Student: How does a binder cover a mostly helical surface that mixes acidic and basic side chains with greasy methionine, phenylalanine and isoleucine? The target is a DUF86 domain-containing protein from Anaerolineae, and we start from a 90-residue minibinder.

Target: MNERDKTRLADMLDAARTAVAFTVGRTRESLDSDLMFTFAAVRAIEIVGEAAAQVSQPAREQLNHIPWHNIIGMRNRIVHEYMNVDNDIVWEVLTRNLPFLIRQLEKFNSETDDIEPS

Starting binder: NEKEKKKEELFEELKKLFKEMDEAAEEADEKIEAIKKEQEEAKENDPDFTEETDEAYEDEAEKIYLAKRAKRLEYFAKIGPLLVEYQALN

Here is the predicted structure of the unmutated complex.
């Protein structure tokens, strides 16, 4: 895994953590009532997908428990035609897909030779 | 009244920050795409093209990517507290 791949993985992790952090104190209905929450969450999700698309195939094979196709494509499913947003999909991404992704990236980081254990 | 006025001010500031972040990212992406186009042309047409040349193009693009990433982190650091304040005003 090269240094550029590690940067994209870190970018994915940072953006995913940011998106999930926005959900603290919120519900699915918050996406309908708090426009700035929805906009911020979708932007962070888009960053995750953008970074994922730039990860090399060898690195994706090394992290084969991550559903790369799904992660890369999620921004297109969420944002369609003039920023039409499917808030059911956004909530599913925030509460299920991204927490899973975070766990996979954290597990990989703890399995590499870090000085400090995770 | 004051609560709604403050909420409108936060909304406009948040919009401005997101717009600035998106514009900076688009500018970076355009530069990276230009570098990648130049790299492809050199790889196809330059008889002196080597693995070292290829890596130099990658390093140039990576510097711009790192600057884009740093800027996004700076914008999110500003957006986060404003988003919490906006939520509190409901």

Tutor: It has to weigh charge, shape and burial at each position. All structures and binding outcomes here come from computational prediction, not measurement. Each variant is compared with the baseline, the best design so far, and only improvements are carried forward.

Student: Binder Y65, in helix 2, rests against target T7 and R8 and hydrogen-bonds to D11. After Y65→E, is the binder predicted to attach better?

Tutor: No, far less well, and the model cannot place it reliably. Glutamate probably fails because it removes the ring and brings negative charge toward target D11.

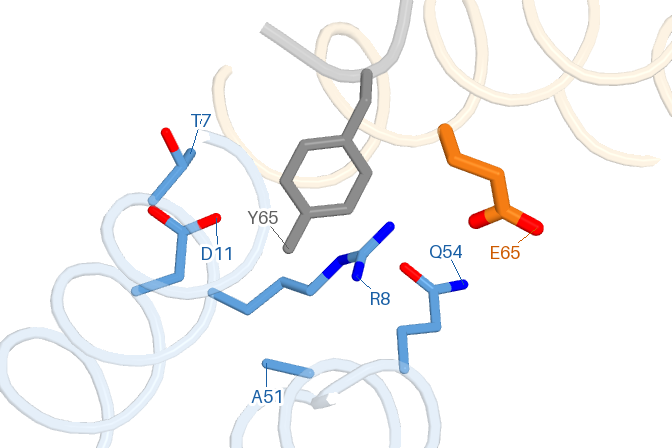
Y65→E beside target T7, R8 and D11, with the old side chain gray, the new one orange and target residues blue. Here and below, any dashes link polar atoms that lie close in one sampled model; the description keeps to bonds found in a majority of the models.

Student: Binder K68, in the same helix, forms a salt bridge with target E50. What does K68→R do to the interaction?

Tutor: It loosens it in the prediction. Arginine keeps that bridge, so the contacts don't explain the loss.

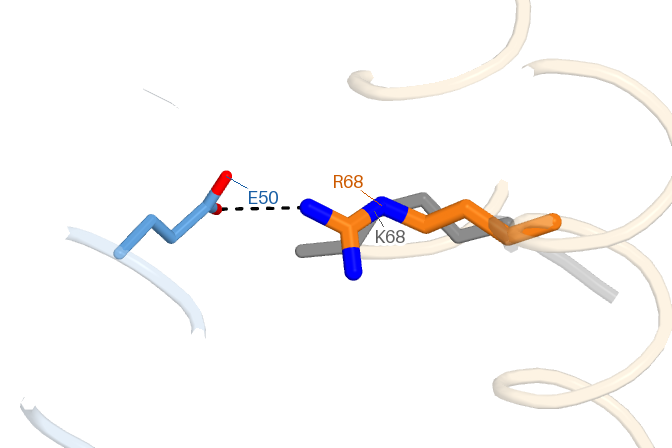
K68→R with target E50.

Student: A turn further on, binder R72 lies against target I47 and pairs with E50. With R72→I, would binding suffer?

Tutor: Yes, predicted binding suffers badly. Isoleucine only grazes target R43 and I47, the E50 bridge goes, and binder R69 loses target D14. Both reach and charge seem to matter.

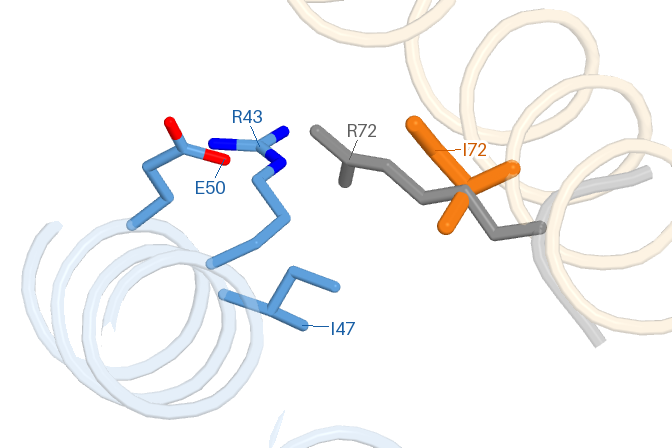
R72→I among target R43, I47 and E50.

Student: Near the end of helix 2, binder Q87 leans on R26 in a target loop. Does Q87→E improve the modelled attachment?

Tutor: No, it is about as before. Glutamate makes a salt bridge with target R26, but the cost of shedding water from both charges may cancel the gain.

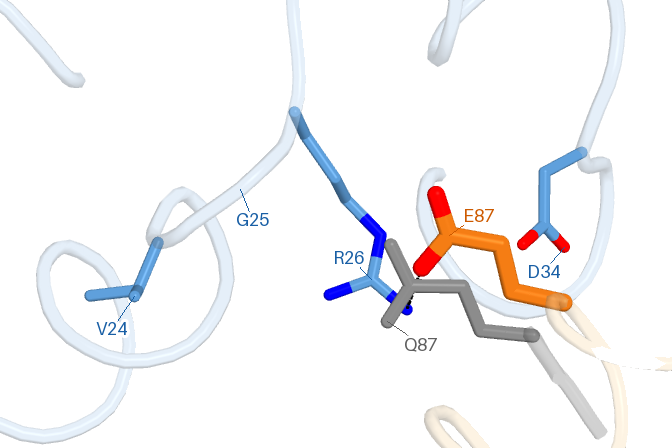
Q87→E by target G25 and R26.

Student: Binder L73, in helix 2, just brushes target D14. What is the effect of L73→Y?

Tutor: The predicted interaction loosens greatly. Tyrosine hydrogen-bonds to target D11 and D14, yet binder R69 loses its D14 bridge and binder F76 loses target F22 and A44. The large ring may disturb more valuable contacts than it makes.

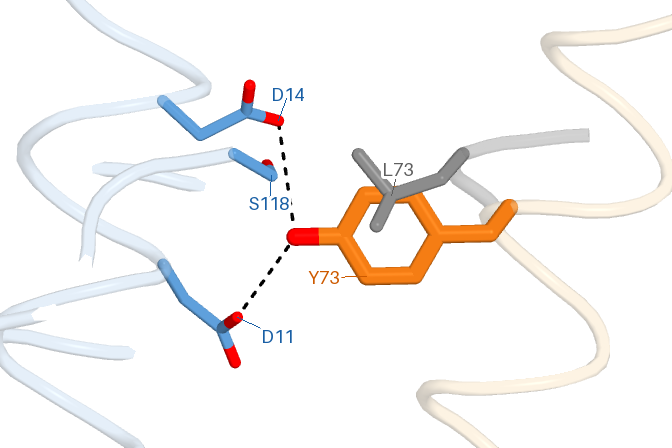
L73→Y near target D11 and D14.

Student: Earlier in that helix, binder E62 lies along target R4 and pairs with R8. Would E62→Y hurt binding?

Tutor: Yes, severely, according to the model. Tyrosine touches target R4 and hydrogen-bonds to T7, but the R8 bridge disappears and the binder shifts. An acid probably suits these arginines better.

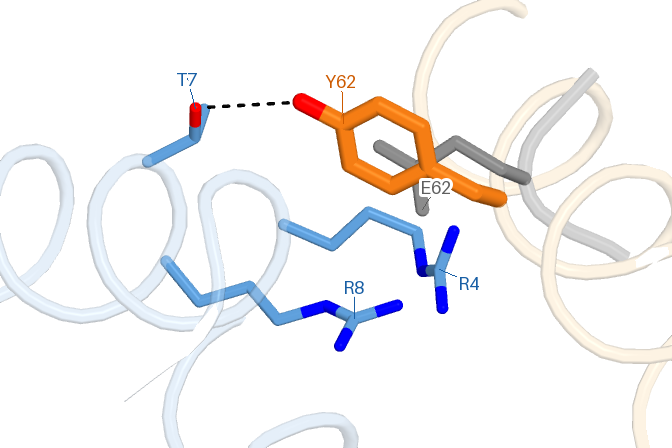
E62→Y with target R4, T7 and R8, the old binder overlaid on the new pose.

Student: Back at binder R72, which meets target I47 and E50, does R72→L make the binder attach better?

Tutor: No, it is predicted to attach much less well. Leucine keeps the contact with target I47 but cannot pair with E50, and binder R69 again loses target D14. Hydrophobic contact alone seems insufficient.

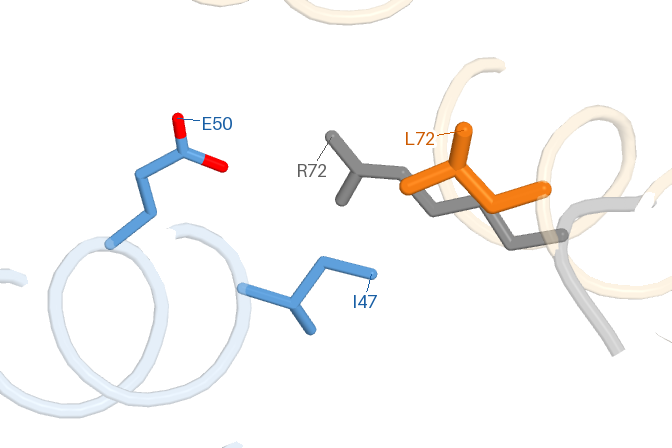
R72→L with target I47 and E50.

Student: In helix 1, binder F18 sits against target F39 and A40. What does F18→Y do?

Tutor: It sharply loosens the predicted interaction, leaving no trustworthy arrangement of the pair. Tyrosine adds only a hydroxyl, which may lack room or a polar partner in this greasy spot.

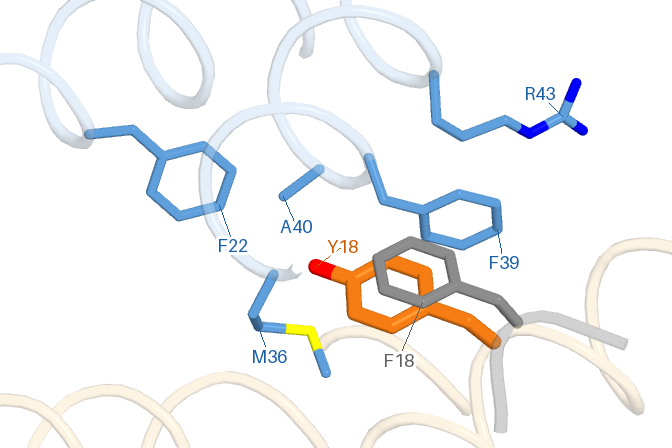
F18→Y near target F39, A40 and R43.

Student: Binder F11, also in helix 1, covers target M36. Would binding suffer with F11→D?

Tutor: Yes, the computed loss is large. Aspartate hardly reaches target M36, and a short, charged side chain is probably a poor neighbour for methionine.

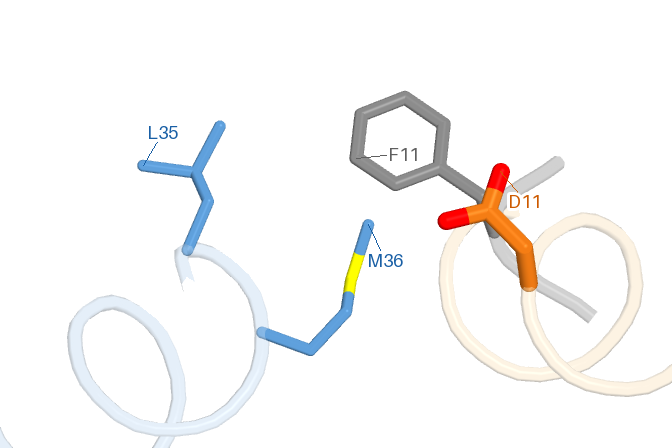
F11→D beside target L35 and M36.

Student: Late in helix 2, binder L83 touches target F22 and M36. Is attachment better after L83→V?

Tutor: No, the prediction is about the same. Valine keeps target F22 and gives up M36. Binder F11, L14 and K15 pick up target F39, perhaps compensating, although other packing is lost.

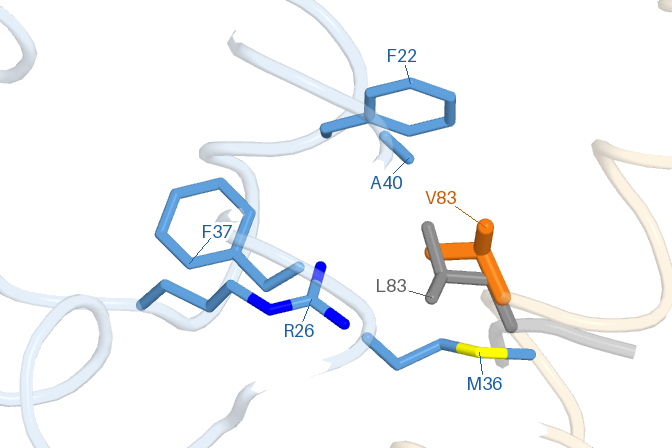
L83→V among target F22, M36, F37 and A40.

Student: What does E62→W do, where the binder's glutamate contacts target R4 and bridges to R8?

Tutor: It loosens the modelled interaction a great deal. Tryptophan spreads over target R4, T7 and R8, but the R8 bridge goes, as does the one from binder E55 to target R4. As with tyrosine, aromatic surface apparently cannot replace the charge.

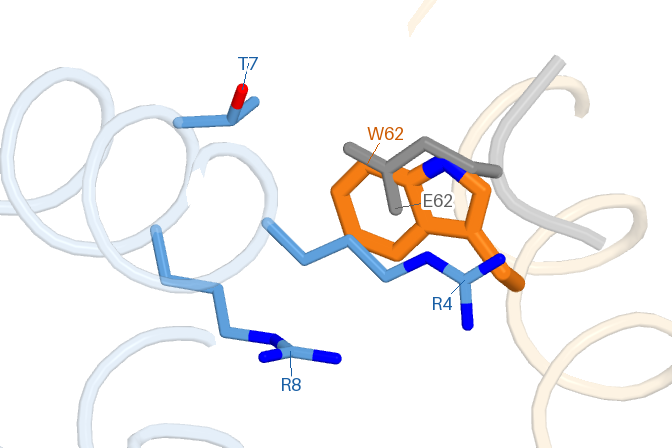
W in place of binder E62, with target R4, T7 and R8.

Student: Binder R69, in the middle of helix 2, forms salt bridges with target D11 and D14. Would R69→L cost any binding?

Tutor: Yes, the predicted cost is heavy, and the binder's placement becomes uncertain. Leucine can pair with neither aspartate, which likely removes a central anchor.

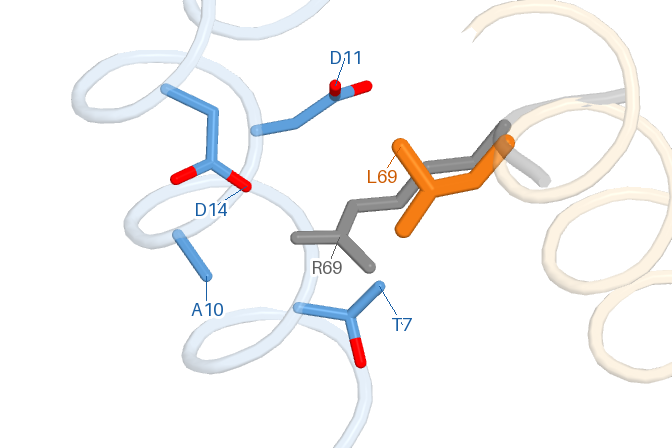
R69→L near target D11 and D14, the variant overlaid on the earlier design's pose.

Student: Binder Q87 still rests on target R26. Does the binder attach better with Q87→N?

Tutor: No, far less well in the model. Asparagine touches and hydrogen-bonds to target R26, while binder L83 loses target M36. The shorter side chain may reposition the helix end, but the contacts don't explain so large a drop.

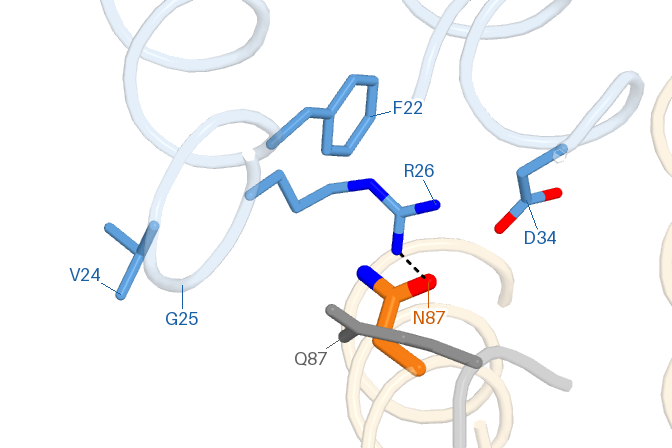
Q87→N by target G25, R26 and D34.

Student: And where binder L73 skims target D14, what does L73→N do?

Tutor: It tightens the predicted interaction, and this variant becomes the baseline. Asparagine also makes little contact with target D14, while binder F18 gains target M36 and binder R69 gains target A10. A compact polar group plausibly suits this acidic neighbourhood better than leucine, without tyrosine's bulk.

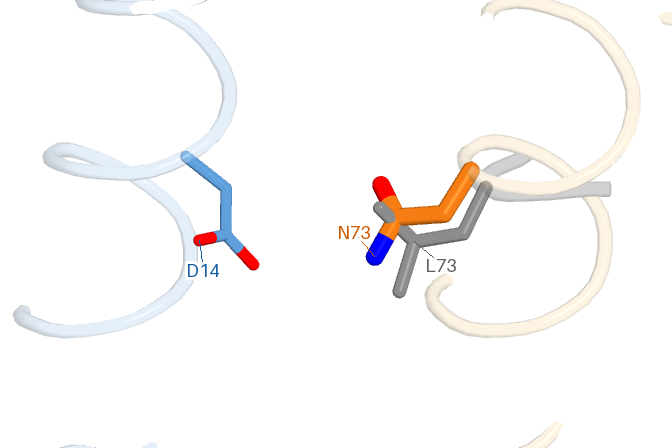
L73→N next to target D14.

Student: On this baseline, binder F11 still covers target M36. Would F11→I harm binding?

Tutor: No, it is expected to hold steady. Isoleucine only skims target M36, and binder Y86 loses that methionine. Since aspartate has equally little contact and fares far worse, nonpolar character may matter more here than the ring.

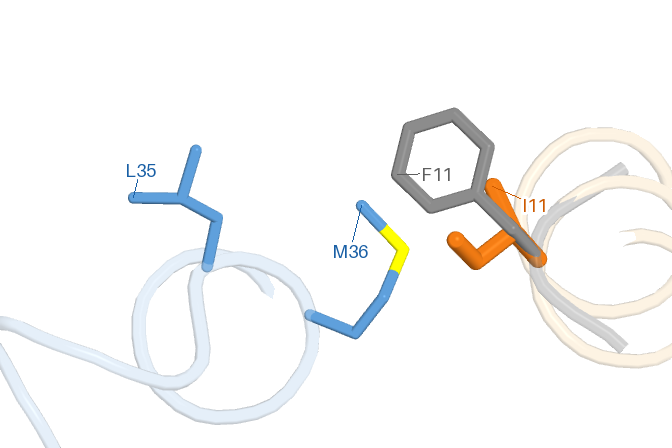
F11→I beside target L35 and M36.

Student: Binder R72 now pairs with target D11 and still lies against I47. In this setting, does R72→I improve attachment?

Tutor: No, predicted attachment is far weaker, with no dependable binding geometry. The arginine's partner has changed, but isoleucine presumably again lacks the charge to serve it.

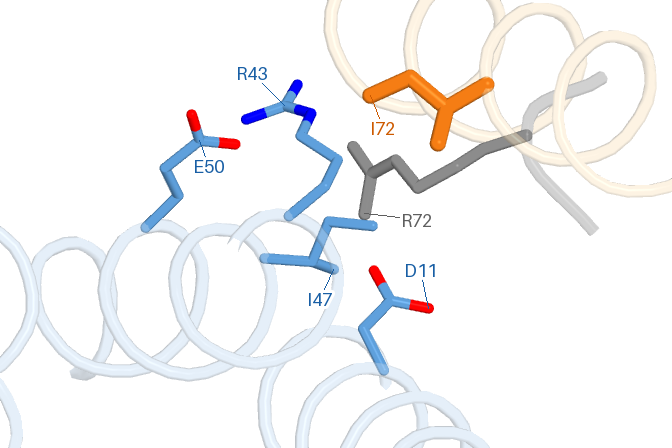
R72→I among target D11, R43, I47 and E50.

Student: Binder Q87 now hydrogen-bonds to the backbone of target G25 as well as touching R26. What does Q87→R do?

Tutor: It loosens the computed interaction considerably. Arginine touches both target residues but loses the hydrogen bond and puts positive charge close to R26, so repulsion is a likely cause.

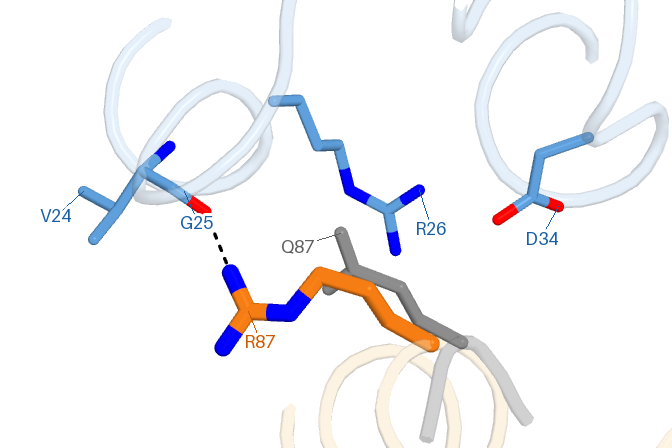
Q87→R by target G25 and R26.

Student: Binder L14, in helix 1, contacts target M36. With L14→F, would binding suffer?

Tutor: No, predicted binding improves, and the mutation joins L73→N in the baseline. Phenylalanine reaches both target M36 and F39, and binder F11 gains target L35, though binder F18 gives up target M36 and A40. The larger ring probably covers this hydrophobic patch more fully.

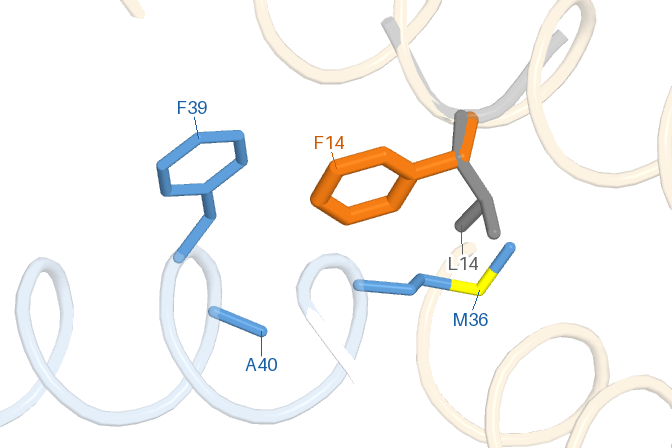
L14→F with target M36, F39 and A40.

Student: With binder R72 still meeting target D11 and I47, does R72→F make the binder attach better?

Tutor: No, it is predicted to attach less well. The ring lies against target R43 and I47, and binder R69 picks up a bridge to target D11, but binder E58 loses its bridge to target R4. Those new contacts may soften the loss of arginine without making up for it.

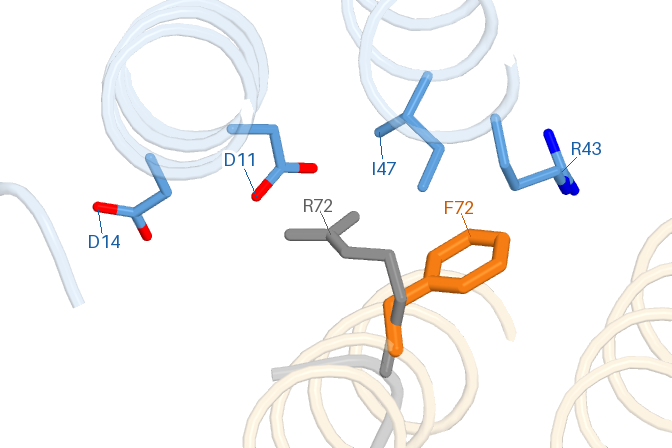
R72→F among target D11, R43 and I47.

Student: Which design comes out best overall?

Tutor: The one carrying L14→F + L73→N, which is predicted to bind far better than the start and has a confidently modelled interface. In that complex, binder N73 hydrogen-bonds to target D14.

Final binder: NEKEKKKEELFEEFKKLFKEMDEAAEEADEKIEAIKKEQEEAKENDPDFTEETDEAYEDEAEKIYLAKRAKRNEYFAKIGPLLVEYQALN

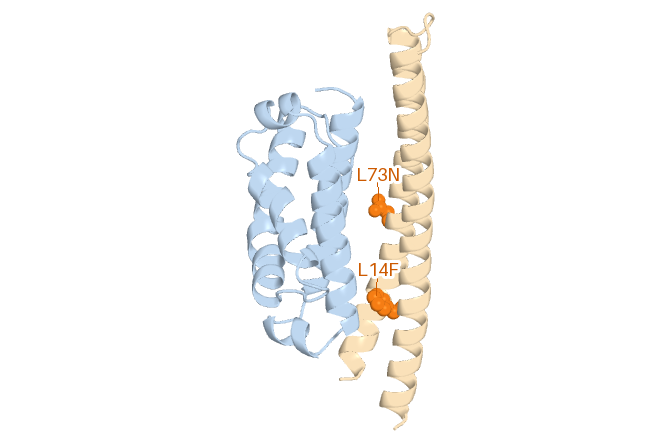
The whole final complex, with the target pale blue, the binder pale orange and side chains that differ from the start as orange spheres.

Student: So what does this target want from a binder?

Tutor: The predictions favor matching each patch's chemistry. Over target L35, M36 and F39, they favor phenylalanine at binder 14 and 18, and phenylalanine or isoleucine at 11. Binder F76, never varied, covers target T18, F22, A44 and I47, and binder 83 accepts leucine or valine beside target F22.

On the polar side, they favor an acid at binder 62, which joins binder E55, E58 and D59 around the target's R4 and R8. They also favor tyrosine at binder 65, lysine at 68, and arginines at 69 and 72 with a compact asparagine at 73 facing the target's aspartates. At binder 87, glutamine or glutamate suits the target's loop.

The predictions argue against trading those salt bridges for hydrophobic contact, adding an acid at binder 11 or 65 or a hydroxyl at 18, putting tyrosine's bulk at 73, and shortening 87 or making it positive.